The target is the transcriptional regulatory protein QseB from Deinococci.

Target sequence: MRILVVEDEPDIAEPVTLLLSREGYEAAWAPDLDSAWEEFLAAEPALLVLDVMLPEGEDAGFTFARQVREGGYSGSILFLTARDSLEDRVAGLNLGGDDYLVKPFALEELLARVRALLRRGAQHKGGRFQRGDLAVDLVARKAYWKGEEIGLTLKEFALLETLCLNPDRLFTPEELADRLFPGRDTAVRMVRIYIHRLRQKLAPEVVRTGAGGYGLGLPE

Starting minibinder sequence: GEAEARRILRELIRELRAVAEREAPGVSPEEARAANGPEFRNGAYFQAFLFVRRQGATPPQTAALLNDPEARELFRMLGVAYVRRERRRRAQ

This is the structural model for those sequences.
Amino acid sequence: MRILVVEDEPDIAEPVTLLLSREGYEAAWAPDLDSAWEEFLAAEPALLVLDVMLPEGEDAGFTFARQVREGGYSGSILFLTARDSLEDRVAGLNLGGDDYLVKPFALEELLARVRALLRRGAQHKGGRFQRGDLAVDLVARKAYWKGEEIGLTLKEFALLETLCLNPDRLFTPEELADRLFPGRDTAVRMVRIYIHRLRQKLAPEVVRTGAGGYGLGLPE
Amino acid sequence: GEAEARRILRELIRELRAVAEREAPGVSPEEARAANGPEFRNGAYFQAFLFVRRQGATPPQTAALLNDPEARELFRMLGVAYVRRERRRRAQ
């Protein structure tokens, strides 16, 4: 899978590009928007890792995202941003971004988000997930336990979906809160409530608690 | 497929030539080939990208169309003219 990293700072771009290449991705680096257009047109990536601030301006990354989306780009977009306000997060998502990462960040965290975005695309092609007694129809947005359909609310399903799209990952309560309950003061508390609801409606083993987070509990 | 891609290419080149006649009337092909013009690509590539996509070009077709040698020369001519206009504006 091809990943295009659009980032003008070499101290960020070089380690990111090297990491992604070592993980088996075809990583390309563009230090500005002219280079980004050249690389994008040469072979459209499955994922853009896109800094919001580029030599062309403070919102140049947002402008690029809007432009490729207007032209029908359907790949994933992960924004890199030094700005960690709710307004900036909402703006990025409204401009067609799929996730964001605040600088400075750990390379491990970037890789985890990259894997999640690319796995989500691949798993969505079939529209179904199955592991043990759990089955999830991602297109119809229905969940089954031991063959019986289980009624989930929108937020309950979104939580389950997040875990199933990244079945080997642990998510911190803060990360789940940011994804599921953006802009809510009590978002971390809400995550705990929804984890409890999934365990009650499906089974206790569906969600595992590990060091610092929650993940899909069912073994491969 | 191939016939449609050639049609889109003809339309693209026609549009780029019309723009170049208006915006780059003094730029020779030799000047364009010598230009260090990544700046000309940002605006020109987006407009051309949108144009071919609205014609139904797929991503591989888009790459082939916008990397066509004649199209690339026209993009460079527009970039040279843009840089010249920016230099004149800043000198005032």
């Amino acid at each position: 899978m091809r990943i295009l990293v659009v980032e003008d700072e070499p101290d960020i771009a070089e380690p990111v590009t090297l990491l992604l290449s070592r993980e088996g991705y075809e990583a390309a680096w563009a230090p500005d928007l002219d280079s980004a257009w050249e690389e994008f047109l040469a072979a459209e990536p499955a994922l853009l890792v896109l800094d919001v601030m580029l030599p062309e301006g403070e919102d140049a990354g947002f402008t690029f995202a809007r432009q490729v989306r207007e032209g029908g780009y359907s790949g994933s977009i992960l924004f890199l941003t030094a700005r960690d306000s709710l307004e900036d997060r909402v703006a990025g998502l409204n401009l067609g971004g799929d996730d964001y990462l605040v600088k400075p960040f750990a390379l491990e965290e970037l890789l985890a988000r990259v894997r999640a975005l690319l796995r989500r695309g691949a798993q969505h092609k079939g529209g179904r997930f199955q592991r043990g007694d759990l089955a999830v129809d991602l297109v119809a947005r229905k969940a089954y336990w031991k063959g019986e359909e289980i009624g989930l609310t929108l937020k309950e399903f979104a939580l389950l979906e997040t875990l199933c799209l990244n079945p080997d990952r642990l998510f911190t309560p803060e990360e789940l809160a940011d994804r599921l309950f953006p802009g809510r003061d009590t978002a971390v508390r809400m995550v705990r409530i929804y984890i409890h609801r999934l365990r009650q409606k499906l089974a206790p083993e569906v969600v595992r608690t590990g060091a610092g987070g929650y993940g899909l509990g069912l073994p491969e | 497929g191939e016939a449609e891609a050639r049609r889109i290419l003809r339309e693209l080149i026609r549009e780029l030539r019309a723009v170049a006649e208006r915006e780059a009337p003094g730029v020779s092909p030799e000047e364009a080939r010598a230009a260090n013009g990544p700046e000309f690509r940002n605006g020109a590539y987006f407009q051309a990208f949108l144009f071919v996509r609205r014609q139904g070009a797929t991503p591989p077709q888009t790459a082939a169309l916008l990397n066509d040698p004649e199209a690339r020369e026209l993009f460079r001519m527009l970039g040279v003219a843009y840089v010249r206009r920016e230099r004149r504006r800043r000198a005032q």

Every structure and binding effect described here is computed, and none has been measured.

## Tyrosine at 49

Is the binder's p.Phe49Tyr variant predicted to bind more tightly than the starting design? No, less tightly. On binder helix 3, Phe49 nestles among the target's Trp37, Phe40, Leu41, Val68 and Gly71. The variant cannot be placed reliably, but a hydroxyl is plausibly costly to bury in so nonpolar a pocket.

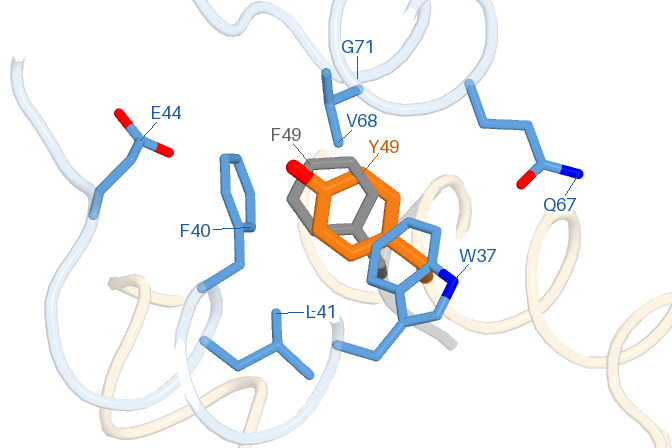
Substitution p.Phe49Tyr near target Trp37, Phe40 and Val68, with the old side chain gray, the new one orange and target residues blue. Only one of the repeated predictions is pictured each time, with dashes for its possible hydrogen bonds; the description keeps to bonds found in a majority of the models.

## Alanine at 46

Is a colleague right to expect poorer binding from p.Phe46Ala? No, predicted binding is stronger, and this becomes the running best. Alanine at this helix 3 position touches target Trp37 and Gln67, just as phenylalanine does. A smaller side chain may ease crowding, though the contacts do not explain the gain.

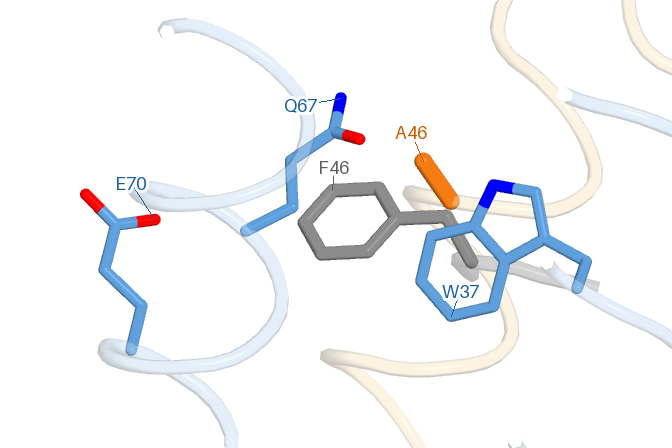
Substitution p.Phe46Ala beside target Trp37, Gln67 and Glu70.

## Histidine at 38

Does p.Pro38His still hold onto the target as well as before? Yes, about as well in the model, so the running best stands. Pro38, on binder helix 3, only grazes target Asp34, and histidine finds no lasting partner.

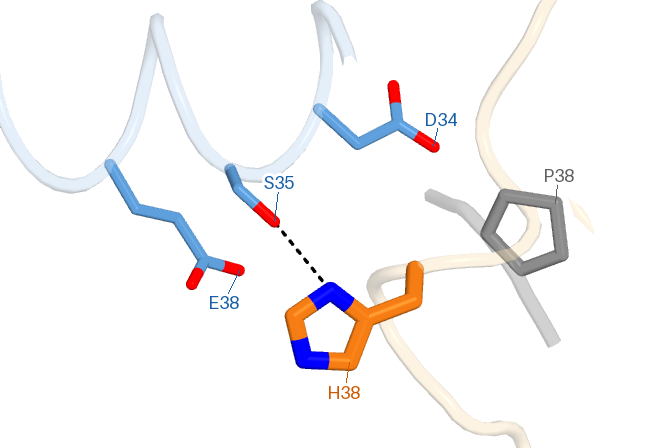
Substitution p.Pro38His near target Asp34, Ser35 and Glu38, with the old binder laid onto the new pose.

## Glutamate at 53

Does p.Arg53Glu bind more tightly than the running best? No, it is predicted to bind far less tightly. Arg53, on binder helix 3, forms a salt bridge with target Glu44 and rests against target Gly71, hydrogen-bonding to its backbone. The variant has no dependable pose, but glutamate cannot donate that bond and would probably repel Glu44.

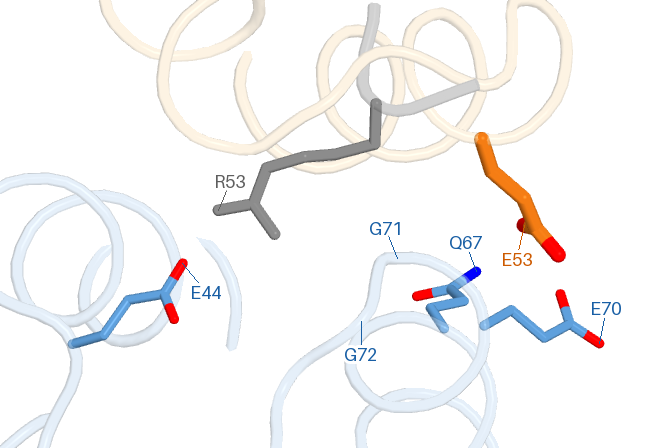
Substitution p.Arg53Glu, laid onto the earlier pose, near target Glu44 and Gly71.

## Leucine at 45, glutamine at 49

Is it true that p.Tyr45Leu/p.Phe49Gln binds more poorly? Yes, that is the prediction. On binder helix 3, Tyr45 touches target Trp37 and Leu41, whereas leucine reaches only Trp37. Binder Gln49 stays in the pocket and hydrogen-bonds to the backbone of target Val68.

The binder shifts, gaining polar links to target Asp34, Arg66 and Gly72, while its Leu50, Arg53 and Pro59 lose packing contacts. Burying a polar amide may be the cost, but this variant cannot separate the two substitutions.

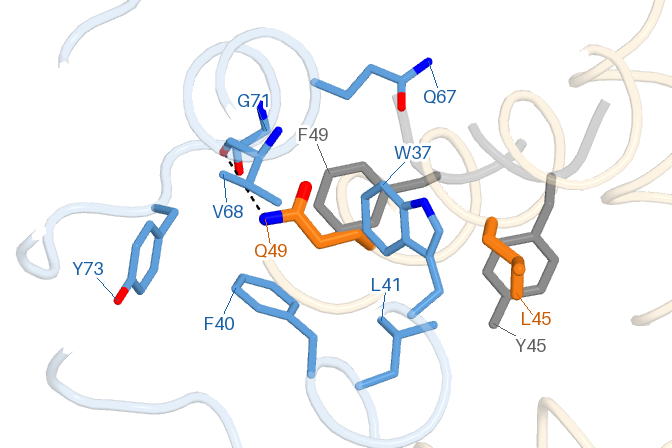
Substitutions p.Tyr45Leu/p.Phe49Gln among target Trp37, Phe40, Leu41 and Val68.

## Valine at 49

Does p.Phe49Val keep its hold? Yes, its computed hold is about the same, and it is not carried forward. Valine retains target Trp37, Phe40 and Leu41 but no longer reaches Val68 or Gly71. The pose moves, trading some packing for polar links from binder Arg41, Asn42 and Tyr45 to target Asp34, Trp37 and Glu38, respectively, which may compensate.

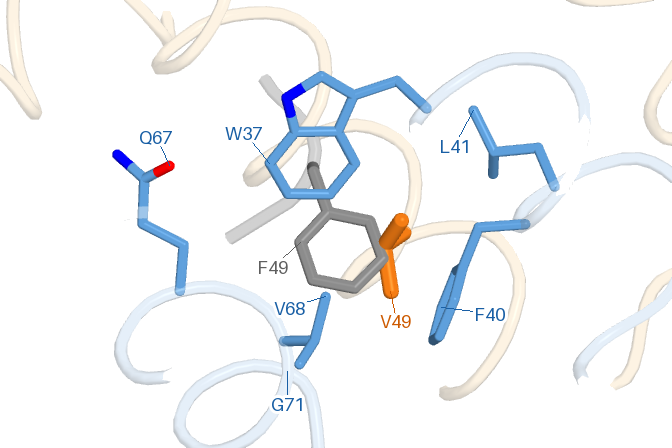
Substitution p.Phe49Val facing target Trp37, Phe40 and Leu41.

## Phenylalanine at 45

Does p.Tyr45Phe bind more tightly than the running best? Yes, far more tightly by prediction, and it is carried forward alongside Ala46. Without its hydroxyl, the ring still lies against target Trp37 and Leu41, and binder Arg41 gains a salt bridge to target Asp34. Shedding the hydroxyl may let helix 3 settle more favorably.

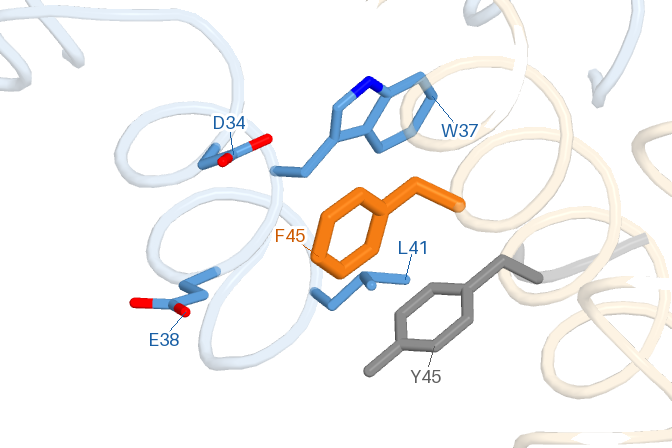
Substitution p.Tyr45Phe near target Asp34, Trp37 and Leu41, with the old binder laid onto the new pose.

## Threonine at 53, tryptophan at 56

Suppose a colleague expects p.Arg53Thr/p.Gly56Trp to weaken binding: should we agree? Yes, predicted binding is far weaker. In the running best, binder Arg53 pairs with target Glu44 and hydrogen-bonds to the backbone of target Gly72, while Gly56, in a binder loop, has no stable partner.

No trustworthy pose emerges. Threonine cannot supply the salt bridge, and tryptophan may strain the loop, so either could be responsible.

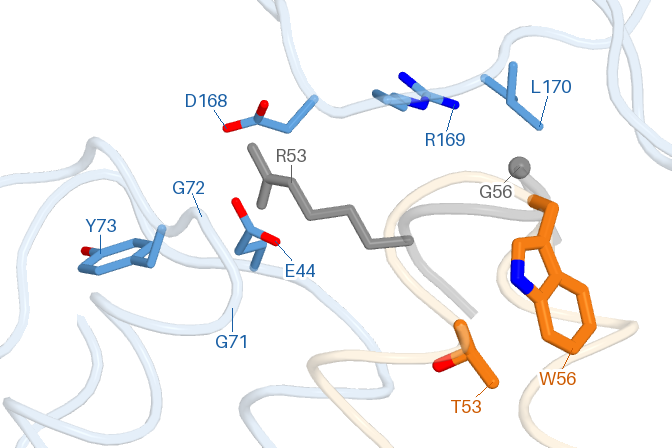
Substitutions p.Arg53Thr/p.Gly56Trp, laid onto the earlier pose, near target Glu44, Gly72 and Arg169.

## Leucine at 49

Does p.Phe49Leu hold on as well as before? Yes, about equally in the model, so the binder keeps Phe49. That ring now also reaches target Glu44 and Tyr73. Leucine gives these up but retains the rest of the pocket, while binder Arg41 and Phe45 gain packing against target Asp34 and Glu38, respectively. Nonpolar character seems to matter more here than aromaticity.

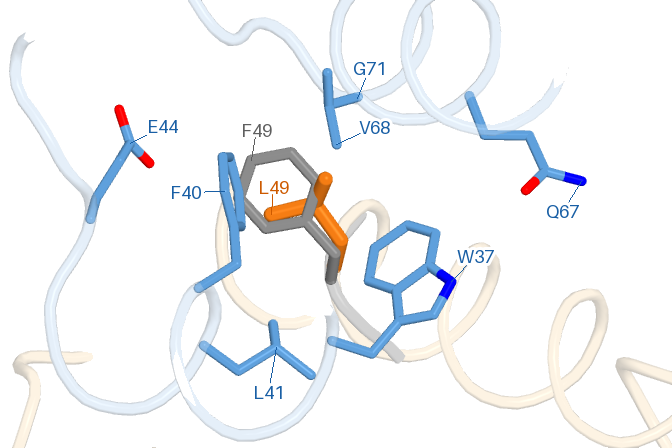
Substitution p.Phe49Leu among target Trp37, Phe40, Leu41 and Val68.

## Glutamine alone at 49

Does p.Phe49Gln by itself tighten binding? No, predicted binding is far looser. Where phenylalanine fills the pocket around target Phe40 and Val68, the glutamine variant has no reliable placement. Glutamine is close to leucine in size, which points to polarity as the problem.

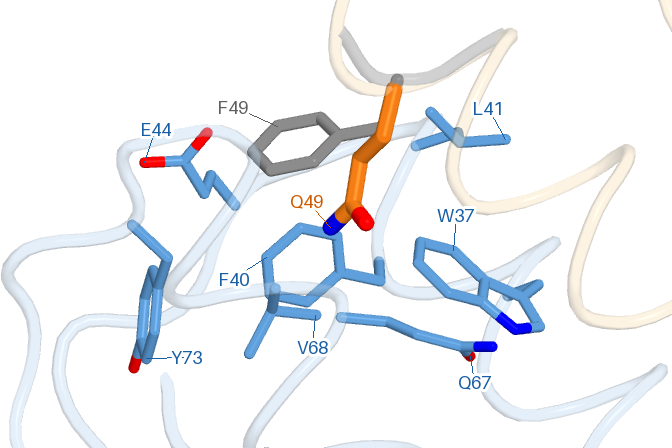
Substitution p.Phe49Gln, laid onto the earlier pose, near target Trp37, Phe40 and Val68.

## Glutamine at 86

Would a colleague be right that p.Glu86Gln binds more poorly? Yes, according to the prediction. Glu86, on binder helix 5, sits near the like charge of target Glu70, so neutralizing it might seem helpful. Glutamine makes no lasting contact, the pose shifts, and binder Arg41 gains a backbone hydrogen bond with target Asp34. These contacts leave the loss unexplained.

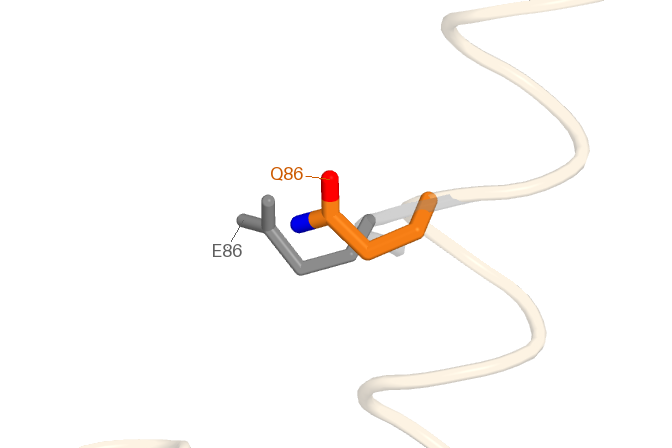
Substitution p.Glu86Gln, with the old binder laid onto the new pose and no target residue close enough to draw.

## Threonine at 82

Does p.Tyr82Thr preserve the binder's hold? No, it is modelled to hold on less well. Tyr82 reaches from binder helix 5 to hydrogen-bond with target Glu70. With threonine, that contact disappears and the binder shifts, presumably because this hydroxyl sits on too short a side chain.

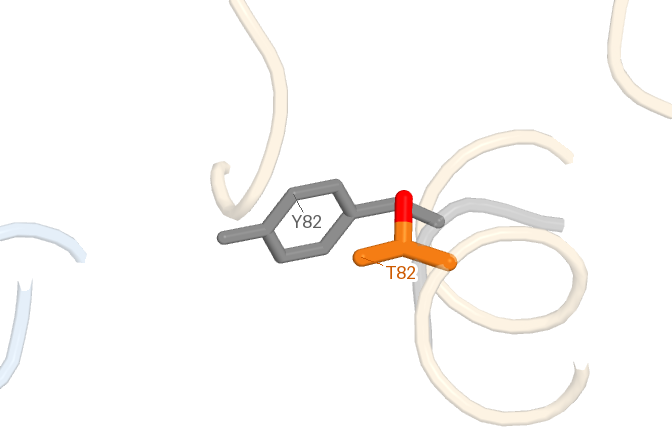
Substitution p.Tyr82Thr, with the old binder laid onto the new pose and no target residue within drawing range.

## Lysine at 45

Does p.Phe45Lys bind more tightly than the running best? No, about as tightly by prediction, so the binder keeps Phe45. Lysine loses target Leu41 but still leans on Trp37, perhaps through its hydrocarbon stem. A ring therefore appears dispensable here, and greater hydrophobicity alone is unlikely to explain phenylalanine's advantage over tyrosine.

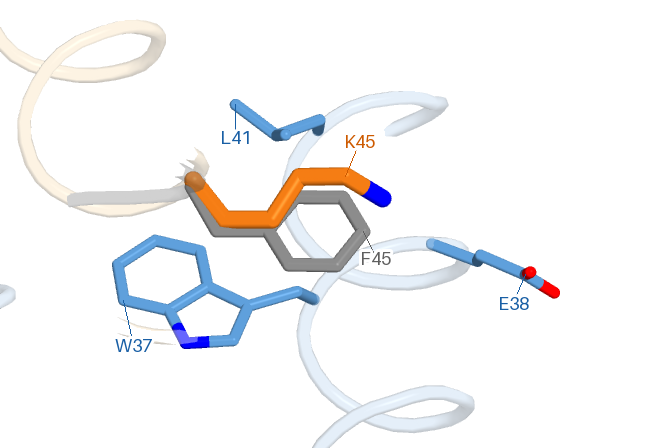
Substitution p.Phe45Lys near target Trp37, Glu38 and Leu41, with the old binder laid onto the new pose.

## Lysine at 59

Is it true that p.Pro59Lys weakens binding? No, computed binding is comparable, and the running best stays. From binder helix 4, proline and lysine alike merely brush target Ala42, which offers the new charge no partner. Binder Phe45 picks up a contact with target Glu38, without evident benefit.

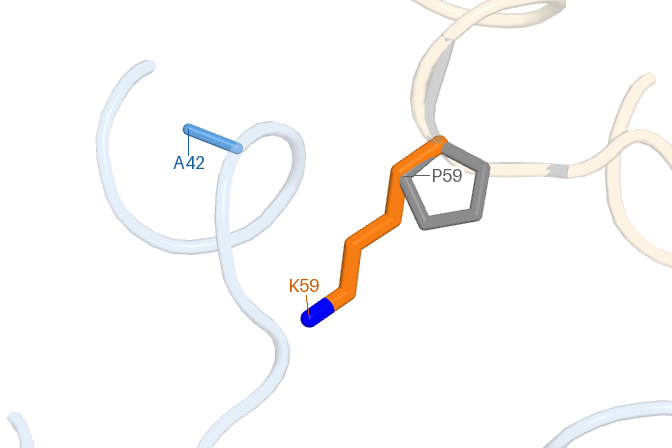
Substitution p.Pro59Lys beside target Ala42, with the old binder laid onto the new pose.

## Leucine at 23, phenylalanine at 46

Does p.Glu23Leu/p.Ala46Phe hold on as well as before? Yes, and far better in the prediction, making it the running best. Position 23, on binder helix 1, has no persistent target contact with either side chain. The restored Phe46 touches target Glu70 as well as Trp37 and Gln67. Binder Asn42 gains a hydrogen bond to target Gln67, binder Arg41 presses against target Asp34, and binder Phe45 exchanges target Leu41 for Glu38.

The larger ring may fit better now that binder Tyr45 is gone, or leucine may stabilize the fold. Neither substitution can be credited alone.

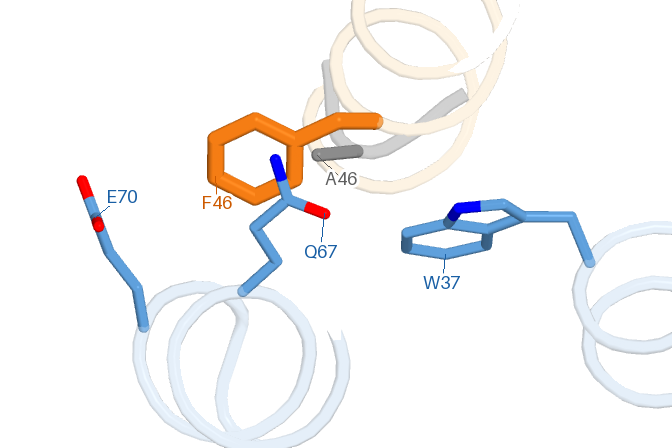
Substitution p.Ala46Phe beside target Trp37, Gln67 and Glu70.

## Alanine at 52

Does p.Val52Ala bind more tightly than the running best? No, predicted binding is much the same, and the substitution is not kept. Val52, on binder helix 3, skims target Leu41, and alanine loses that touch. Binder Leu66 also leaves Leu41, while binder Pro38 meets target Glu56, possibly an even trade.

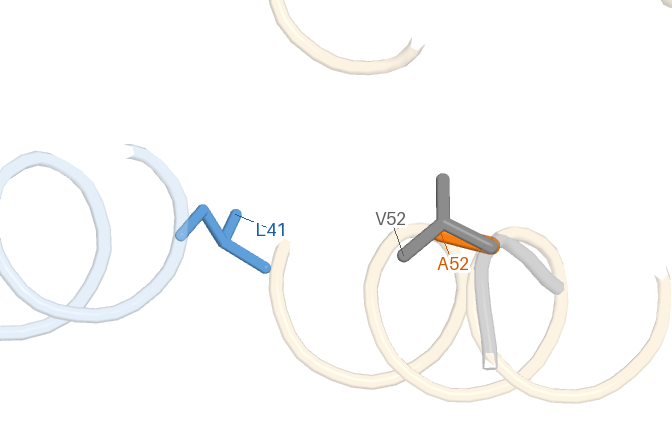
Substitution p.Val52Ala beside target Leu41.

## What the target wants

The overall best is the p.Glu23Leu/p.Ala46Phe variant, which inherits Phe45. Because position 46 has reverted, it differs from the start only by p.Glu23Leu/p.Tyr45Phe, yet it is predicted to bind far better, with a confidently modelled interface.

Final sequence: GEAEARRILRELIRELRAVAERLAPGVSPEEARAANGPEFRNGAFFQAFLFVRRQGATPPQTAALLNDPEARELFRMLGVAYVRRERRRRAQ

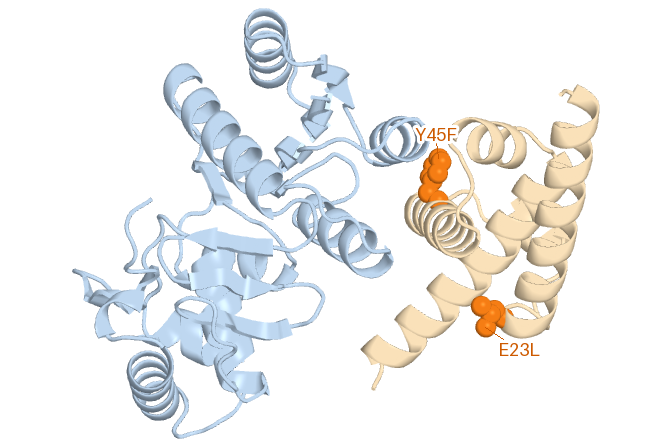
The whole final complex, with the target pale blue, the binder pale orange and side chains that differ from the start as orange spheres.

The predictions favor an interface carried by binder helix 3. Position 49 needs a nonpolar side chain facing target Trp37, Phe40 and Leu41: phenylalanine, leucine and valine all serve. Position 53 favors arginine, which engages target Glu44 and the backbone of Gly71 and Gly72. Position 45, against target Trp37, prefers phenylalanine to tyrosine and tolerates lysine. Position 46 may depend on context, since alanine improves the starting design while the best design carries phenylalanine.

Around this core, binder Arg41 pairs with target Asp34, binder Asn42 hydrogen-bonds to target Trp37 and Gln67, and binder Leu66 covers target Leu41, though no variant tests these positions. The predictions also favor keeping the binder's Glu86 and its Tyr82, which bonds to target Gln67 in the final model. They argue against tyrosine or glutamine at 49, a negative charge at 53, threonine there combined with tryptophan at 56, and shortening Tyr82 to threonine.